The surface this binder covers is a hydrophobic stretch of β-sheet, bordered by loops and short helices, on a 7,8-dihydro-8-oxoguanine-triphosphatase from the Bacteroidota/Chlorobiota group. The structures and binding effects we will see are plausible, but all are computed and none measured.

Here is the target: MAKKERSIRFGVYAVLKYKDKYILIQKGKGPFKGRWDLPGGKIDFGETPLQTLKREVLEETGLKLATYKLLSVEAYTFDGKNEEYHHVGVMYEAEAKGIKGLKREPDGNDSYGAEVFTKKEMRKLKLTPLAKKSFERNLSWQKQKKYTDWNRTSRLRSV

And here is our starting binder, with three helices and 84 residues: GKLNEEDRKEFEEIVKMHEKLADDLTKAMENNDKESLEQIMEQLEEALGKLANFGRKSPPDPSDVIALLELFVAAANLIQDFLD

Its second and third helices cover the target's Ile8, Phe10, Leu70 and Val73, while its first lies by the target's Trp150. Each design mutates the best binder so far, the incumbent.

## Design 1

We begin with Leu25Ala and Asn77Lys. The binder's Leu25 rests on the target's Trp150, and its Asn77 hydrogen-bonds to the backbone of target Leu71. After these mutations, predicted affinity is on a par with the incumbent's, which stays. Alanine nearly loses the tryptophan, while lysine keeps the bond and adds packing against Leu71, so the effects may cancel.

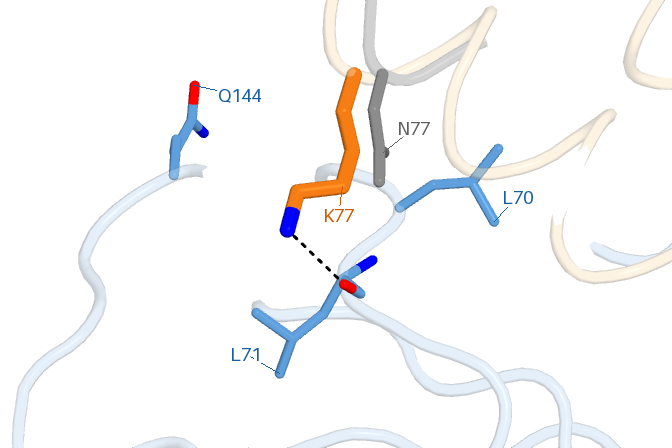
Asn77Lys beside target Leu70, Leu71 and Gln144, with the old side chain gray, the new orange and the target's residues blue. The close-ups each come from a single predicted structure, whose polar contacts are dashed; a bond that most other predictions lack is treated as absent in the text.

## Design 2

Leu69Ala shortens a third-helix residue lying against the target's Phe10 and Val73. As a result, predicted affinity rises, and we have a new incumbent. Alanine still touches Phe10, and the pose shifts: binder His18 hydrogen-bonds to target Tyr147, and binder Asp23 forms a salt bridge with target Arg152. Leucine may have been too bulky to let the helix settle.

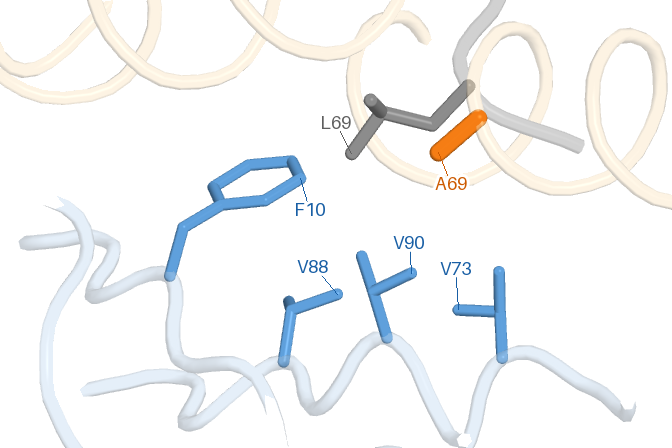
Leu69Ala with target Phe10, Val73, Val88 and Val90.

## Design 3

Next come Gly49Asp, Ile66Leu and Leu68Ala. The glycine grazes the target's Glu47 and Pro49, the isoleucine touches its Val88, and the leucine its Leu156. Together they seem to hurt predicted binding badly, and no reliable pose emerges. Aspartate near a target glutamate could be repulsive, but we cannot separate the three.

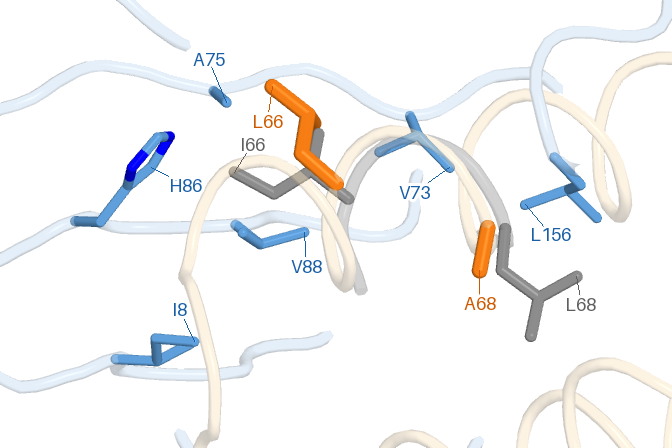
Ile66Leu and Leu68Ala with target residues including Val88 and Leu156.

## Design 4

Val73Glu changes a third-helix valine that sits against the target's Ser72 and the target's own Val73. With glutamate, the binder is expected to bind far less avidly. The model cannot place it with confidence, probably because burying a charge against the sheet is costly.

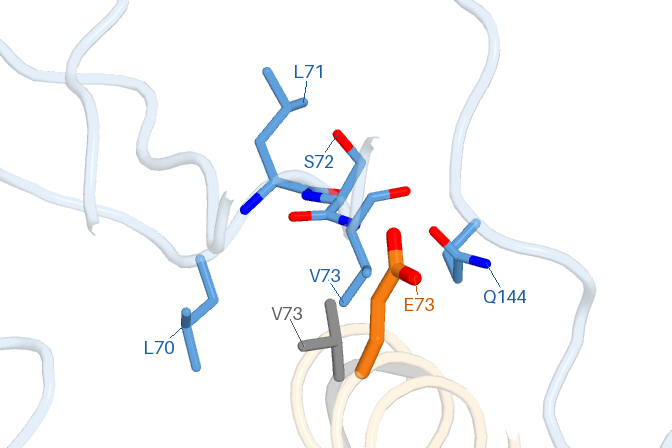
Val73Glu, laid onto the earlier design's pose, near target Leu70, Ser72 and Val73.

## Design 5

Ala22Leu enlarges a first-helix residue touching the target's Tyr147. The computed verdict is steady binding, so the incumbent remains. Leucine also reaches target Asn151, but the binder's Asp23 salt bridge disappears, perhaps offsetting the extra packing.

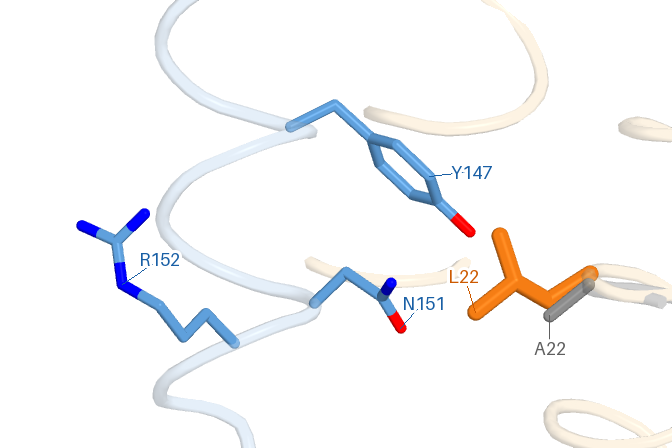
Ala22Leu with target Tyr147, Asn151 and Arg152.

## Design 6

Ser58Val lies in the loop before the third helix, where serine skims the target's Arg6 and Ser7. It weakens predicted binding. Valine only brushes target Ile8, while the binder loses contacts with target Ile43, Leu50 and Arg152. A branched side chain may distort the loop.

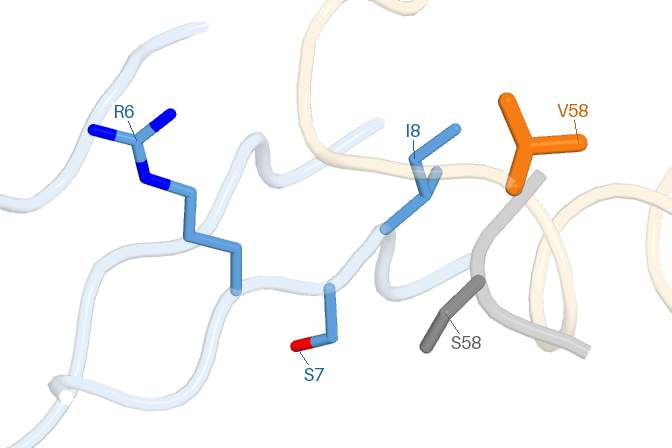
Ser58Val with target Arg6, Ser7 and Ile8.

## Design 7

Now take His18Asp, Arg56Val and Leu68Val. The histidine hydrogen-bonds to the target's Tyr147, the arginine to its Ile43 backbone, and the leucine meets its Leu156. After these mutations, the model shows a large loss in affinity. In a shifted pose, aspartate pairs with target Arg155, but neither valine keeps a stable contact. The new salt bridge apparently cannot replace what is lost.

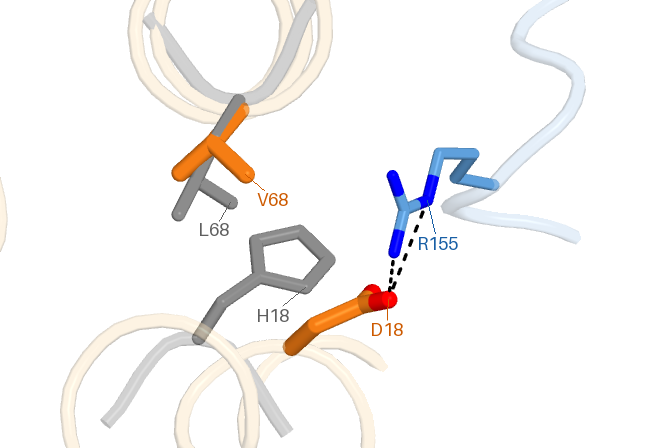
His18Asp and Leu68Val with target Arg155, the old binder laid onto the new pose.

## Design 8

Gly49Asn concerns the second-helix glycine beside the target's Glu47 and Pro49. Much predicted affinity is lost as a result. Asparagine presses against Pro49, and binder Glu45 loses its hold on target Leu50. Since this side chain is uncharged, crowding is a likely cause, which would fit the earlier aspartate too.

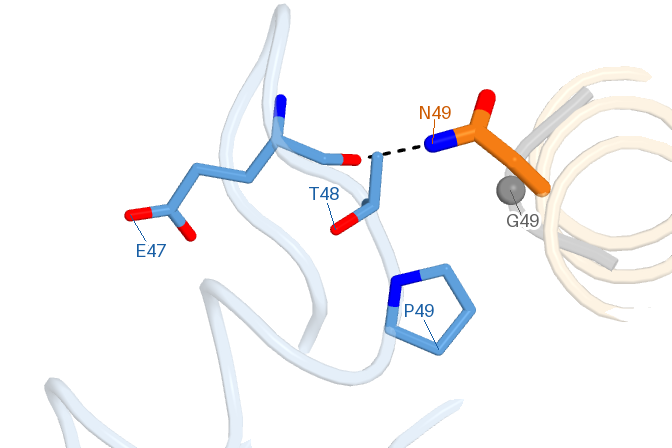
Gly49Asn with target Glu47, Thr48 and Pro49.

## Design 9

Ala69Gly removes the methyl group resting on the target's Phe10. At first pass, this seems very harmful to predicted binding, with no dependable pose. Leucine may overfill this spot, but glycine presumably leaves a gap and loosens the helix.

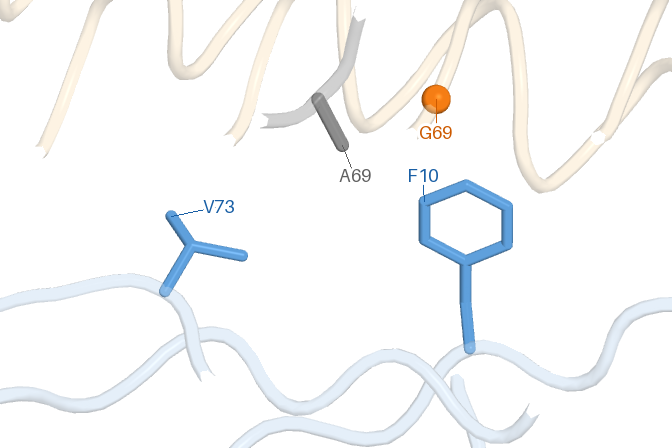
Ala69Gly with target Phe10 and Val73.

## Design 10

Here we have Ala52Gly, Gly55Ala and Asn77Arg. The alanine contacts the target's Phe10 and Ile43, the glycine grazes its Ile8, and the asparagine bonds to its Leu71 backbone. With these, the model suggests more avid binding, and this becomes the incumbent.

The binder's Gly52 largely lets go, while its Ala55 settles on Ile8. Arginine keeps the backbone bond, reaches target Trp141 and hydrogen-bonds to target Gln144. That reach may help, though no mutation earns individual credit.

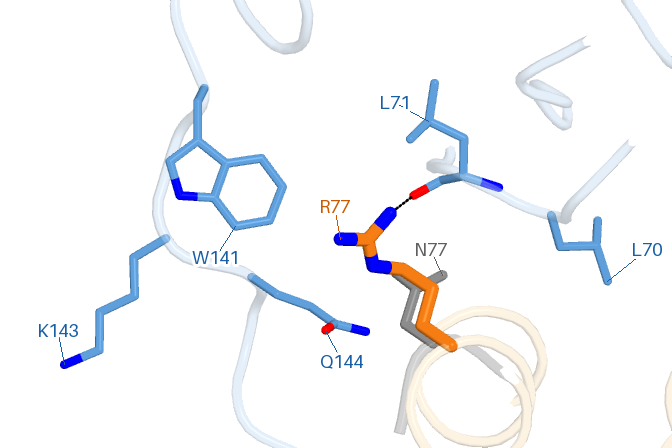
Asn77Arg with target residues including Leu71, Trp141 and Gln144.

## Design 11

Thr26Ala changes a residue with no lasting target contact. Glu70Lys changes one that touches the target's Val73 and forms a salt bridge with its Lys145. The predicted verdict is no real change, and we keep the incumbent. Alanine brushes target Asn151, and lysine retains the Val73 contact, suggesting that the salt bridge contributes little.

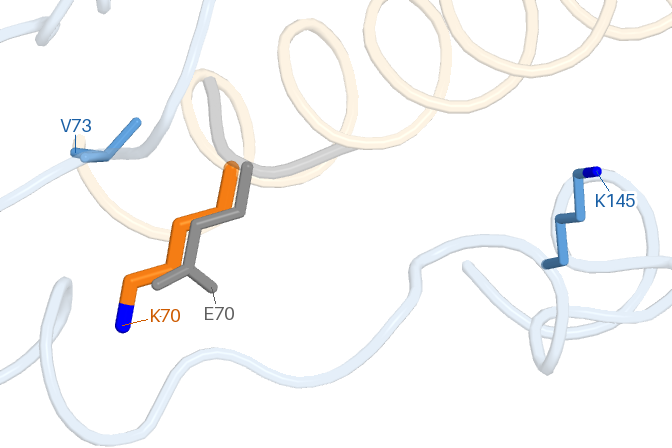
Glu70Lys with target Val73 and Lys145.

## Design 12

Lys2Arg and Ala22Leu alter residues that only skim the target's Val159 and Tyr147, respectively. They leave modelled binding essentially unchanged, and neither is kept. Arginine sits near the like-charged target Arg6 and leucine hardly reaches target Trp150, so neither appears to add useful contact.

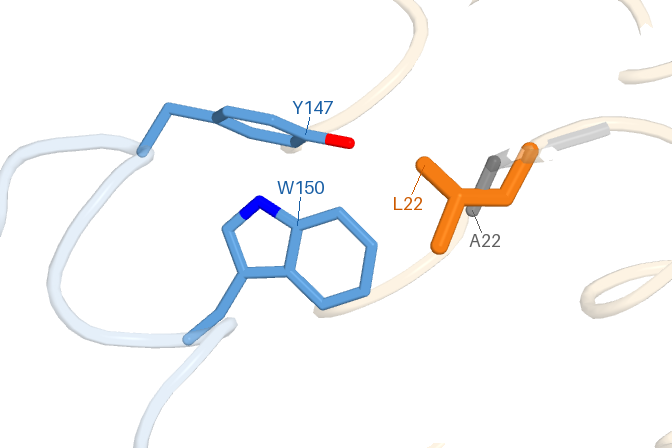
Ala22Leu with target Tyr147 and Trp150.

## Design 13

Consider Met41Arg, Glu45His and Ile66Leu. The methionine lies on the target's Leu70, the glutamate hydrogen-bonds to its Tyr92, and the isoleucine contacts its Ala75 and Val88. After these mutations, predicted affinity falls below the incumbent's.

Histidine keeps the bond and adds packing, but arginine disengages and leucine loses Val88. The binder's Gln80 and Asp84 also release target Leu70 and Lys69, and these combined losses may explain the drop.

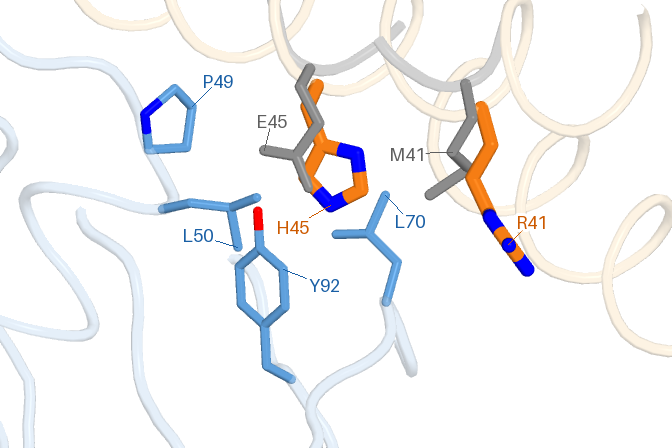
Glu45His and Met41Arg with target Pro49, Leu50, Leu70 and Tyr92.

## Design 14

Leu48Asn and Pro62Arg replace a leucine against the target's Leu70 and Val90, and a proline against its Ile8 and His86. As a result, predicted affinity drops sharply, leaving no trustworthy pose. Both put polar groups where hydrocarbon meets the sheet, so either could be responsible.

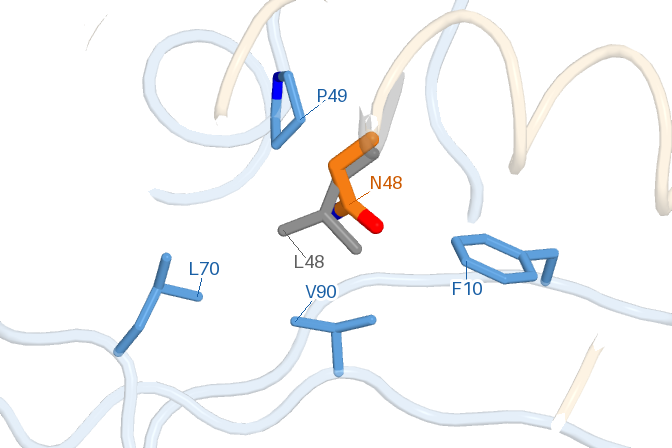
Leu48Asn, laid onto the earlier design's pose, with target Phe10, Pro49, Leu70 and Val90.

## Design 15

Ala22Leu returns with Gly52Ile and Pro62His. The alanine and glycine lightly touch the target's Tyr147 and Phe10, respectively, and the proline meets its Ile8 and His86. The set seems to hurt modelled binding greatly.

Leucine reaches target Trp150 and isoleucine contacts target Phe10 and Ile43, but histidine loses His86. Because Ala22Leu was neutral earlier, suspicion falls on crowding at binder position 52 or the missing proline.

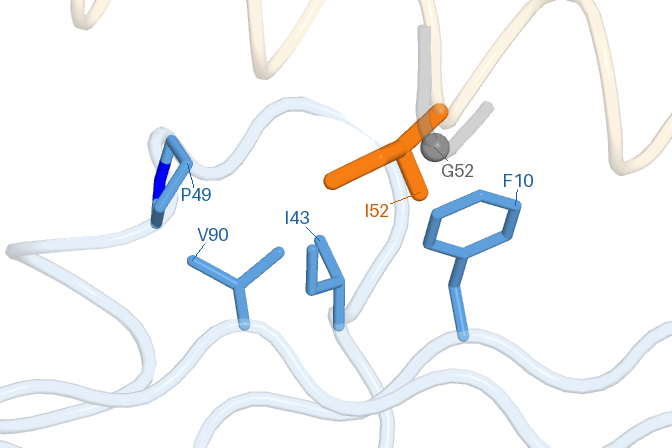
Gly52Ile with target Phe10, Ile43, Pro49 and Val90.

## Design 16

Arg56Gln changes the residue bonded to the target's Ile43 backbone, and Pro60Ala a loop residue grazing its Ile8. With both, the binder is expected to bind more avidly, and they are kept. Alanine still only grazes Ile8. Glutamine lies against target Phe10 and hydrogen-bonds to the backbones of both Phe10 and Ile43. Its amide, both donor and acceptor, plausibly suits this site, though the loop change may contribute.

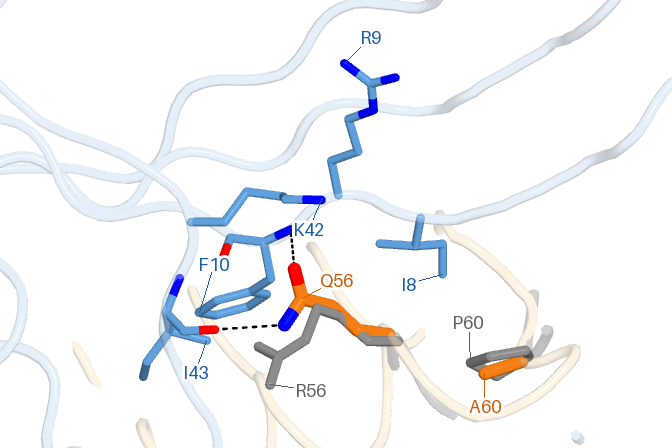
Arg56Gln and Pro60Ala with target residues including Ile8, Phe10 and Ile43.

## What the target asks of a binder

Design 16 is our best, with predicted binding far above the start. It carries Ala52Gly, Gly55Ala, Arg56Gln, Pro60Ala, Leu69Ala and Asn77Arg.

Its sequence is: GKLNEEDRKEFEEIVKMHEKLADDLTKAMENNDKESLEQIMEQLEEALGKLGNFAQKSPADPSDVIALAELFVAAARLIQDFLD

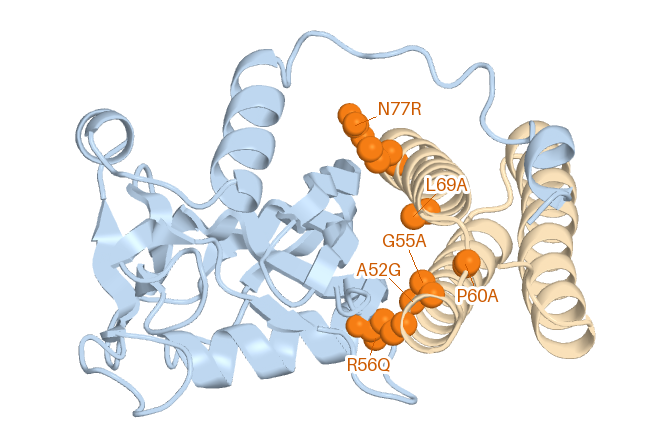
The final complex, with the target pale blue, the binder pale orange and side chains that differ from the start as orange spheres.

The predictions favor a close, nonpolar fit over the target's sheet, carried by the binder's Leu48, Ala55, Pro62, Val65, Ile66, Ala69 and Val73, with its Leu68 against target Leu156. Size matters: alanine beats both leucine and glycine at binder position 69, and glycine is preferred at 49 and perhaps 52.

Around that core, they favor polar side chains that reach the target's backbone, as the binder's Glu45, Gln56, Arg77 and Gln80 do. Binder positions 22 and 70 appear tolerant. The changes they warn against are a charge at binder position 73, valine in the loop at 58 and, less certainly, polar replacements at 48 and 62.